# Fitting an antibody to a Citricoccus cytoplasmic protein

Let us begin with an aspartate. It sits on an acidic loop near the amino terminus of our target, a cytoplasmic protein from Citricoccus, and all three heavy-chain binding loops of our starting antibody Fv converged on it.

Here is the target: MSQDPTETDGDLYATIFENEKVRVLEYRDTPGTRTHKHHHGDSLMVTLSDFQREITVAGSTRPVPLAANQVQWLPAQDHVGHNVGTTDTHVLFVELK

And here is the starting Fv: VH: QVQLVQSGAEVKKPGASVKVSCKASGYSSNFIAVHWVRQAPGQGLEWIGKINPYHDLAHFNQKFEDRATLTVDRSTSTVYMELSSLRSEDTAVYYCAKRSETSLGYWGQGTTVTVSS VL: DIQMTQSPSSLSASVGDRVTITCRTSGNIDDALAWYQQKPGKAPKLLIYNADNLEDAVPSRFSGSGSGTDYTLTISSLQPEDFATYYCQHLFSEPRTFGGGTKVEIK

Structure prediction before any mutation:
Amino acid sequence: MSQDPTETDGDLYATIFENEKVRVLEYRDTPGTRTHKHHHGDSLMVTLSDFQREITVAGSTRPVPLAANQVQWLPAQDHVGHNVGTTDTHVLFVELK
Amino acid sequence: QVQLVQSGAEVKKPGASVKVSCKASGYSSNFIAVHWVRQAPGQGLEWIGKINPYHDLAHFNQKFEDRATLTVDRSTSTVYMELSSLRSEDTAVYYCAKRSETSLGYWGQGTTVTVSS
Amino acid sequence: DIQMTQSPSSLSASVGDRVTITCRTSGNIDDALAWYQQKPGKAPKLLIYNADNLEDAVPSRFSGSGSGTDYTLTISSLQPEDFATYYCQHLFSEPRTFGGGTKVEIK
């Protein structure tokens, strides 16, 4: 089982809110940043910047270009994120407990 | 393309404090998630800690936790490492380093700190 | 804390030799391992990240391998500029400890 993102990449992830129902993580990076493999629980992903990323799940890599101010469901998964664009990544993850 | 420029050499007495700066330049200079590493003369590399710049959340090797402080000035893209209650064994070159991929791909030139009576 | 055991602590080799350096960890680090080269008076230089990924502009004679708790840096044909000290580092958890280093000296 992969480790929590605040353990693997705590220089990029921070917990900004937590109660018995949710944990909210804030994630920021710059072009070229690649995370270690880490685990997300079921969450809503809220984008706060335009970015282009590649996400690797179980060895398969796919492009994820997103605009700011989008909300997407992220099912629980282990993945590696890689900023392959020219802008910073800024995202909130609202994890459901 | 990212450059890290550190403040100059310091000579300190035991019991004093030192504050080393690390200024980032280049495309991503507004975001300075950096790690600090030191190297005593003739010794290996020792990880001191890291900082998440937007939350001022610092994480340290337990060895340094009670004496080290990391801070960020985002407006100048500068990170500071302060080490207090200096001892002669704190004599070392102190490096800042920024993540490139998963690992530390950009390094400052190093700051020599000498602690002597 | 994850302990990093790097071996050998030093070795002597000739230009053209194949050099192998190992890094053993006290627990599984899931390939979260980097290799660095350091020359006297200089900052470390990243060679390998994620155990086996070559950093940009690093010569292809350098390679990384291994998994779990056992990792290896290989220099397939040692060049004069490769005489340096090499360090492994894990980035799996905190503290992000380094191995003790391997000094590669000219024979």

Every structure and every effect on binding was computed with a model, not measured. Numbering runs sequentially along each chain, without an antibody scheme.

That aspartate is target Asp11. The antibody also reached a target strand carrying Glu26 and Arg28, and a basic target loop carrying Arg34, His36 and Lys37. Each design made two edits to the best sequence so far, which I will call the parent.

## The basic loop and the neighboring strand

The first design combined heavy-chain P53H with light-chain L91Q. The proline had grazed target Asp11, and the leucine had rested against target His36. The modelled complex held together about as tightly as the parent's, so the parent stayed. The glutamine still lay against target His36, while the new histidine found no lasting partner. Heavy-chain Asn52 and Lys98 lost their contacts with target Asp11 and Thr30, respectively, apparently at little net cost.

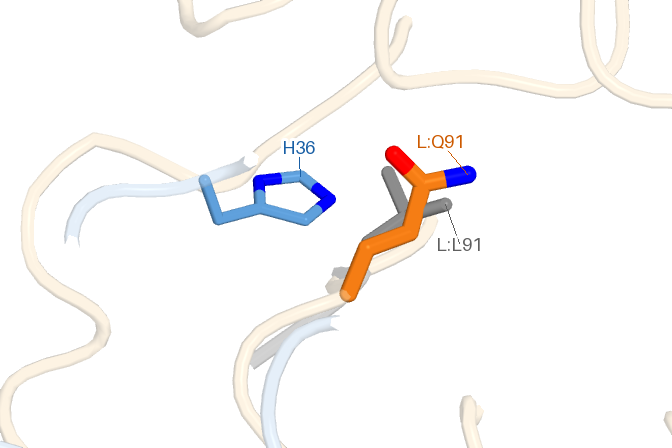
Light-chain L91Q beside target His36, with the old side chain gray, the new one orange and the target blue. Throughout, dashed lines are the polar contacts of just the one model drawn; the description keeps to bonds found in a majority of the models.

Next came heavy-chain F31P and T102D. The phenylalanine had covered target Leu12, Arg28 and Asp29; the threonine had touched target Arg34 and His36, bonding to the latter through its backbone. This variant was predicted to be about as good a binder as the parent, and was set aside. The aspartate kept the threonine's contacts and added a salt bridge to target Arg34, while the proline made no steady contact. A gain may have offset a loss.

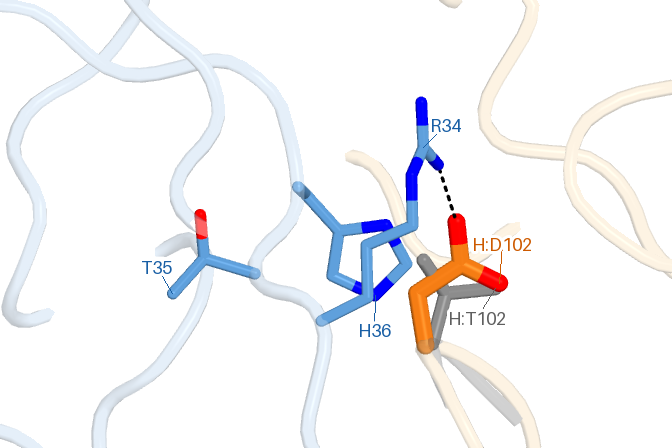
Heavy-chain T102D with target Arg34, Thr35 and His36.

The third design paired heavy-chain Y54I with light-chain D30T. The tyrosine had leaned on target Arg28, and the aspartate had formed a salt bridge with target Lys37. Predicted affinity turned out far lower than the parent's. The model could not place the antibody reliably, so I have no new contacts to describe. Losing a flat ring against arginine, a charge opposite lysine, or both could have been responsible.

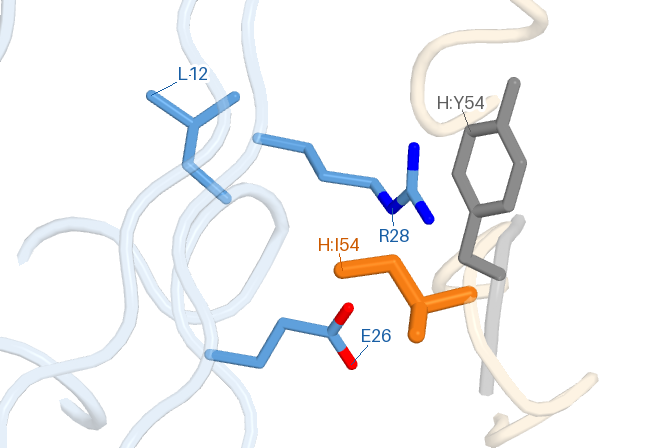
Heavy-chain Y54I with target Leu12, Glu26 and Arg28.

## The acidic loop

Now consider heavy-chain K98A with light-chain R96Y. The lysine had hydrogen-bonded to target Thr30, and the arginine to the backbone of target Glu7. According to the model, this variant probably bound less strongly than the parent. The tyrosine preserved the backbone bond, but the alanine had no stable contact. The bond to target Thr30 had vanished before without a net penalty, so I suspect the removal of positive charge near an acidic loop.

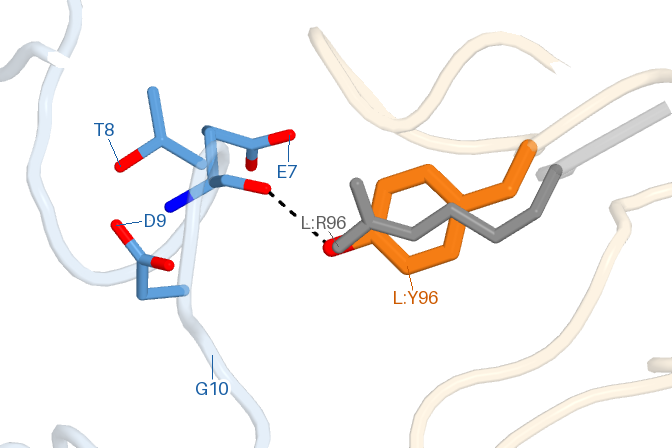
Light-chain R96Y alongside target Glu7, Thr8, Asp9 and Gly10.

The fifth design carried heavy-chain K50R and S103Q. The lysine had lain against target Gly10 and Asp11, while the serine had no regular partner. The modelled complex bound more tightly than the parent's, and this design became the new parent. The arginine kept that packing and added a hydrogen bond to the backbone of target Gly10; the glutamine only brushed target His36. Elsewhere, the backbone of light-chain Glu94 gained a bond to target Glu7. Arginine's broad array of hydrogen-bond donors is a plausible explanation, though we cannot separate the two edits.

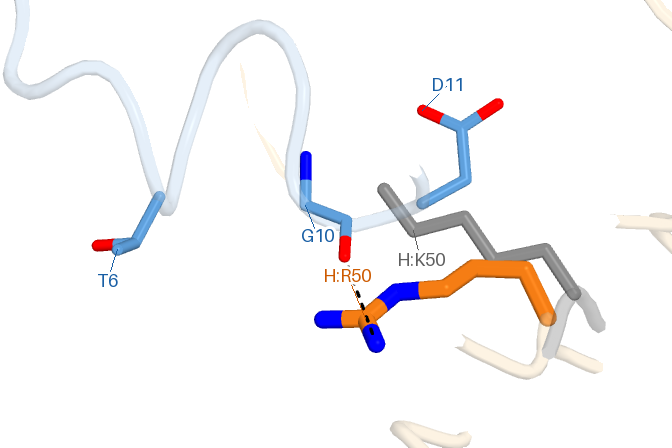
Heavy-chain K50R with target Thr6, Gly10 and Asp11.

On that background came heavy-chain Y54G and R99K. The tyrosine, you will recall, had met target Arg28. The arginine had formed salt bridges with target Asp9 and Asp11, touched target Leu12 and bonded to the backbone of target Arg34. The variant was predicted to be a far worse binder than the parent, and no trustworthy arrangement of the complex emerged. Lysine keeps the charge but may not span so many partners, and glycine removes the ring entirely. Either could have been costly.

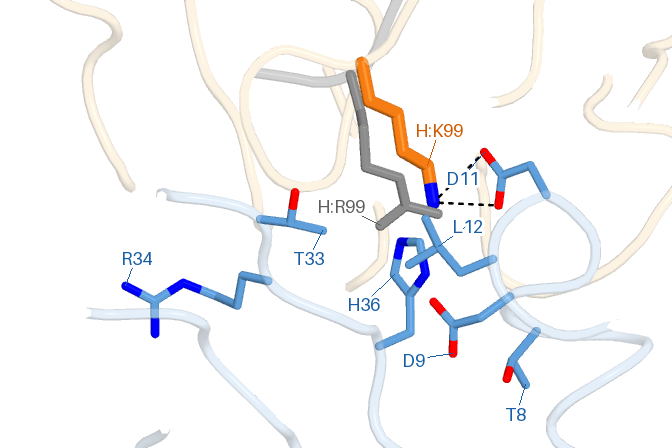
Heavy-chain R99K among target Thr8, Asp9, Asp11, Leu12, Thr33, Arg34 and His36.

## Where the two target loops meet

The seventh design brought heavy-chain I51N and E101T. The isoleucine had only skimmed target Asp11, whereas the glutamate had held target Arg34 by both a salt bridge and a backbone-to-backbone hydrogen bond. Computed affinity came out lower than the parent's. The threonine retained only the backbone bond. The new asparagine still skimmed target Asp11, but its neighbor, heavy-chain Asn52, let go of that residue. The missing charge or a disturbed CDR-H2 could account for the result.

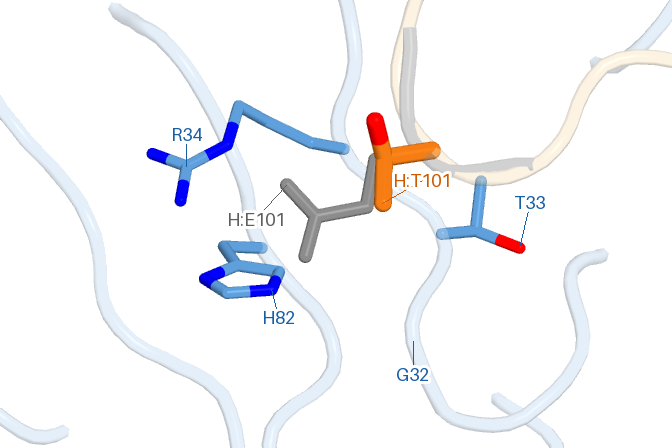
Heavy-chain E101T with target Gly32, Thr33, Arg34 and His82.

Light-chain R96Y then appeared with heavy-chain S100H. In this parent, the arginine had bonded to the backbone of target Glu7 and Thr8, and the serine had just reached target Gly32. The prediction was that this variant probably bound less strongly. The tyrosine kept both bonds, and the histidine grazed target Gly32 and Thr33, while heavy-chain contacts with target Asp11 and Leu12 thinned. Both designs containing this tyrosine had now fallen behind, which suggests that the arginine's charge mattered, although the edit was never made alone.

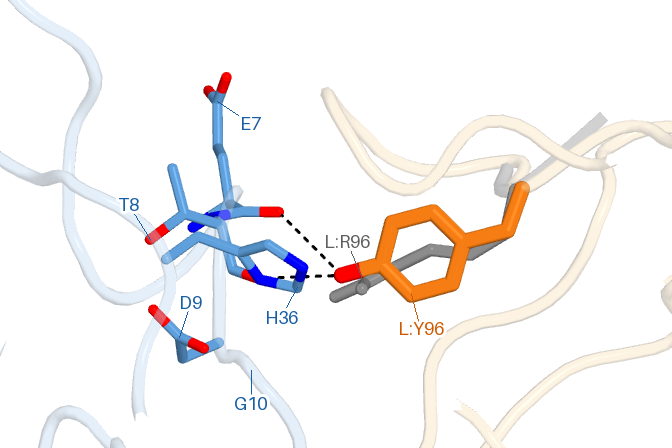
Light-chain R96Y with target Glu7 through Gly10 and His36.

What about heavy-chain H35R with light-chain F92H? The original histidine had hydrogen-bonded to target Asp11, and the phenylalanine had rested on target Gln3. The modelled complex bound far less tightly than the parent's. The arginine did form a salt bridge with target Asp11, but heavy-chain Ala33 lost its packing there, and heavy-chain Asn52 and Glu101 lost bonds to the target's backbone. The new light-chain histidine left target Gln3 and merely brushed target Glu7 and Thr8. Perhaps arginine was too long for this crowded spot, though the light-chain edit may share the blame.

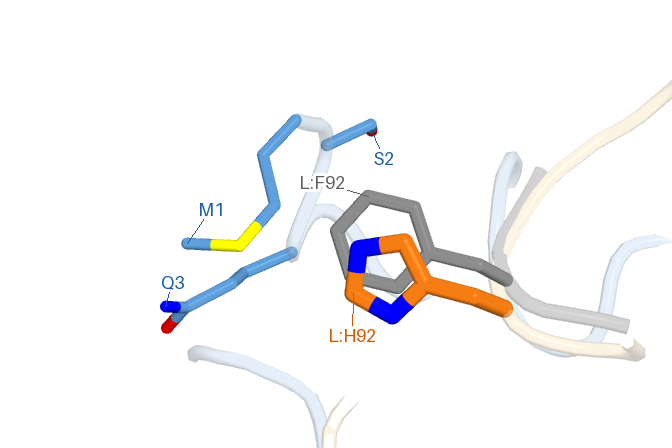
Light-chain F92H near target Met1, Ser2 and Gln3.

## The edges of the site

The tenth design made light-chain edits N50G and E94N. The asparagine had lightly touched target Arg34 and His36, and the glutamate's backbone had bonded to target Glu7. This variant was computed to be a much worse binder than the parent. Neither new residue kept a steady contact, and heavy-chain His35 and Asn52 lost their hydrogen bonds to target Asp11. The small local losses hardly explain so large a drop; the antibody may have shifted on the target.

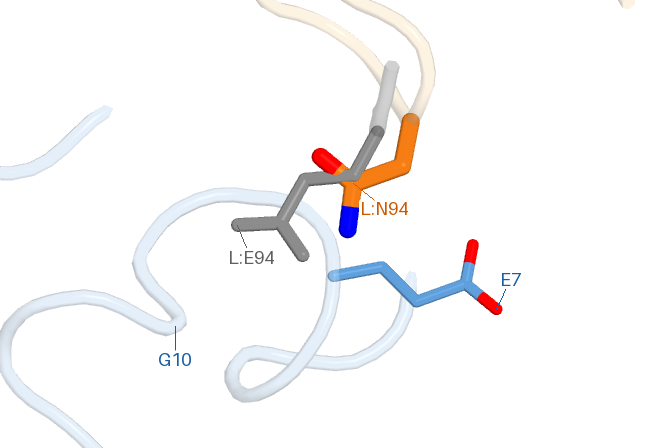
Light-chain E94N with target Glu7 and Gly10.

Light-chain D30S and S93V followed. The aspartate had paired with target Lys37, while the serine had made glancing contact with target Gln3 and Glu7. Expected affinity turned out lower than the parent's. The valine made the same glancing contacts, but the new serine only grazed target Met1, and light-chain Glu94 lost its backbone bond. As in the third design, a decline accompanied removal of this aspartate, so its salt bridge was plausibly useful.

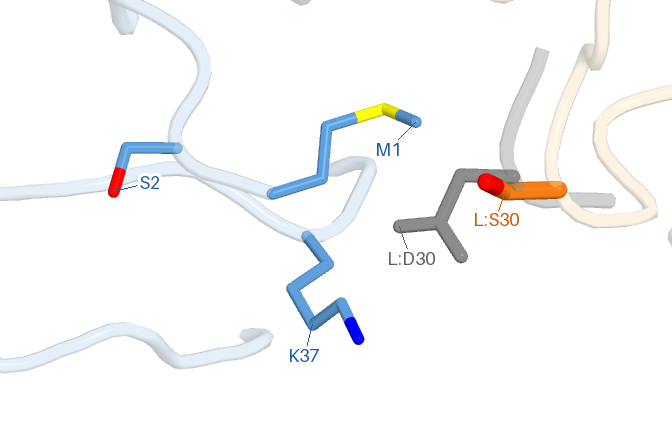
Light-chain D30S with target Met1, Ser2 and Lys37.

Then we have heavy-chain F31L and E101W. The phenylalanine had lain across target Leu12, Arg28 and Thr30, and the glutamate had its double hold on target Arg34. In the model, this variant probably bound less strongly than the parent. The leucine scarcely reached target Arg28. The tryptophan settled against target Arg34 and His82, without the salt bridge or backbone bond. Since the second design had tolerated losing the phenylalanine, the glutamate seems the likelier loss, though the partner edits differed.

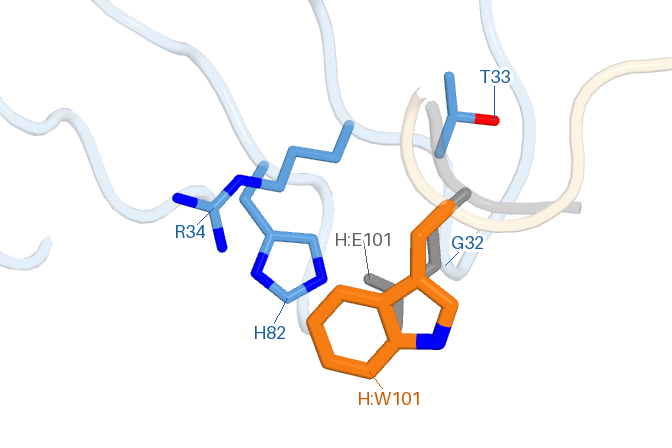
Heavy-chain E101W beside target Gly32, Thr33, Arg34 and His82.

## Around target Asp11 and His36

The thirteenth design joined heavy-chain N52M to light-chain L91D. The asparagine had touched target Asp11 and bonded to its backbone; the leucine had sat against target His36. The predicted complex bound more tightly than the parent's, and both edits were carried forward. The methionine gave up the hydrogen bond but stretched along target Asp11, Leu12, Tyr13 and Ala14. The new aspartate stayed against target His36 and added a hydrogen bond, while light-chain Arg96 gained a salt bridge to target Asp11. Broader packing and new polar contacts may both have helped.

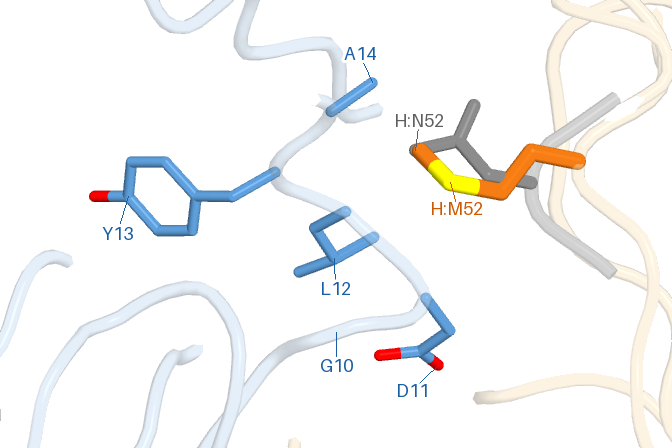
Heavy-chain N52M along target Gly10 through Ala14.

Next were light-chain D91T and F92Y, replacing that aspartate at target His36 and the phenylalanine resting on target Gln3. The variant was predicted to be a better binder than the parent, and took its place. Both new residues kept the earlier contacts, and each added a hydrogen bond through its own backbone: threonine to target His36, tyrosine to target Gln3. I infer that the pair seated CDR-L3 more favorably, and that target His36 did not require a charged partner.

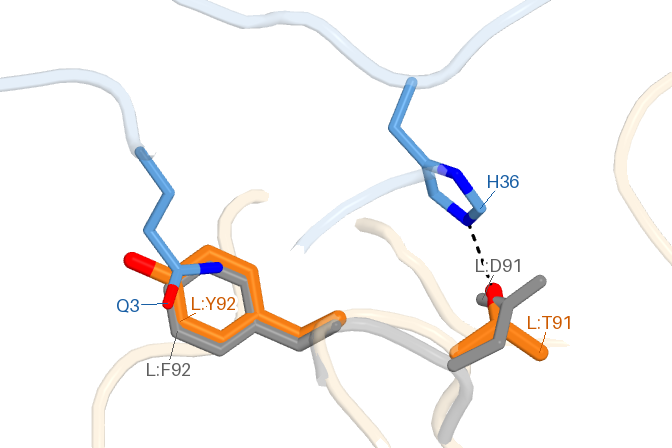
Light-chain D91T and F92Y with target Gln3 and His36.

The fifteenth design combined heavy-chain R50H with the light-chain reversion Y92F. The arginine had bonded to the backbone of target Gly10 and touched target Asp11; the tyrosine had both packed against and bonded to target Gln3. Predicted affinity turned out lower, so the parent stayed. The histidine preserved the arginine's contacts, but the phenylalanine lacked the backbone bond, and several contacts elsewhere were traded for others. That missing bond, or less positive charge beside the acidic loop, may explain the decline.

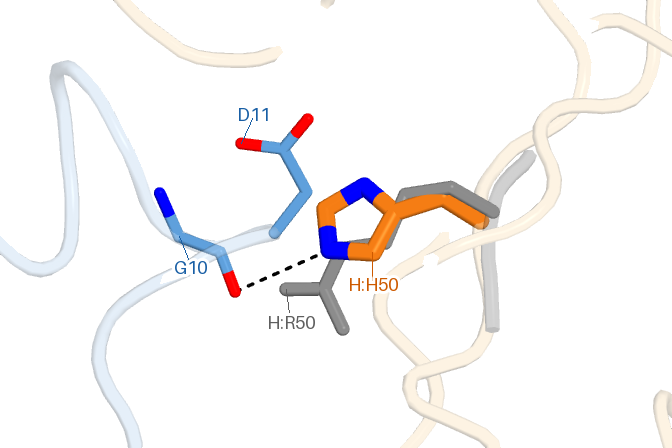
Heavy-chain R50H with target Gly10 and Asp11.

## The interface as a whole

The best design was the fourteenth, carrying heavy-chain K50R, N52M and S103Q with light-chain L91T and F92Y. It was predicted to bind far better than the start, with a confidently modelled interface.

Here is its sequence: VH: QVQLVQSGAEVKKPGASVKVSCKASGYSSNFIAVHWVRQAPGQGLEWIGRIMPYHDLAHFNQKFEDRATLTVDRSTSTVYMELSSLRSEDTAVYYCAKRSETQLGYWGQGTTVTVSS VL: DIQMTQSPSSLSASVGDRVTITCRTSGNIDDALAWYQQKPGKAPKLLIYNADNLEDAVPSRFSGSGSGTDYTLTISSLQPEDFATYYCQHTYSEPRTFGGGTKVEIK

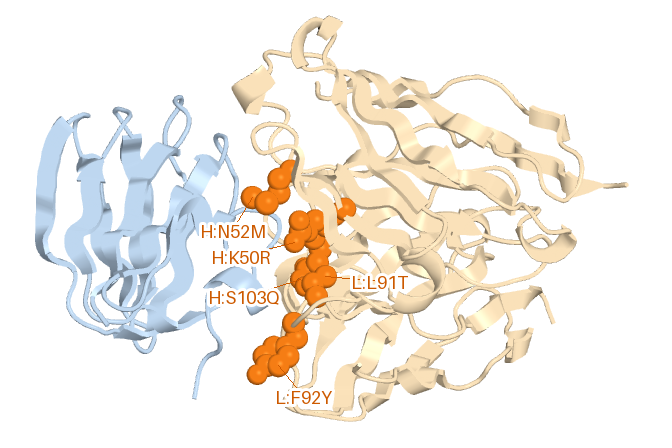
The whole final complex, with the target pale blue, the binder pale orange and side chains that differ from the start as orange spheres.

So what does this target want? Remembering that the edits came in pairs, we can say the predictions favored positive, hydrogen-bonding side chains around its acidic loop: heavy-chain Arg50 and Arg99 and light-chain Arg96, with the more compact heavy-chain Ala33 and His35 against target Asp11. Opposite its basic loop they favored acids, heavy-chain Glu101 for target Arg34 and light-chain Asp30 for target Lys37.

They also favored a flexible, nonpolar methionine at heavy-chain position 52, a tyrosine ring at heavy-chain position 54 against target Arg28, and a small polar threonine followed by tyrosine at light-chain positions 91 and 92. They argued against removing those complementary charges, crowding target Asp11 for the sake of one more salt bridge, or assuming that residues with little direct contact are free to change.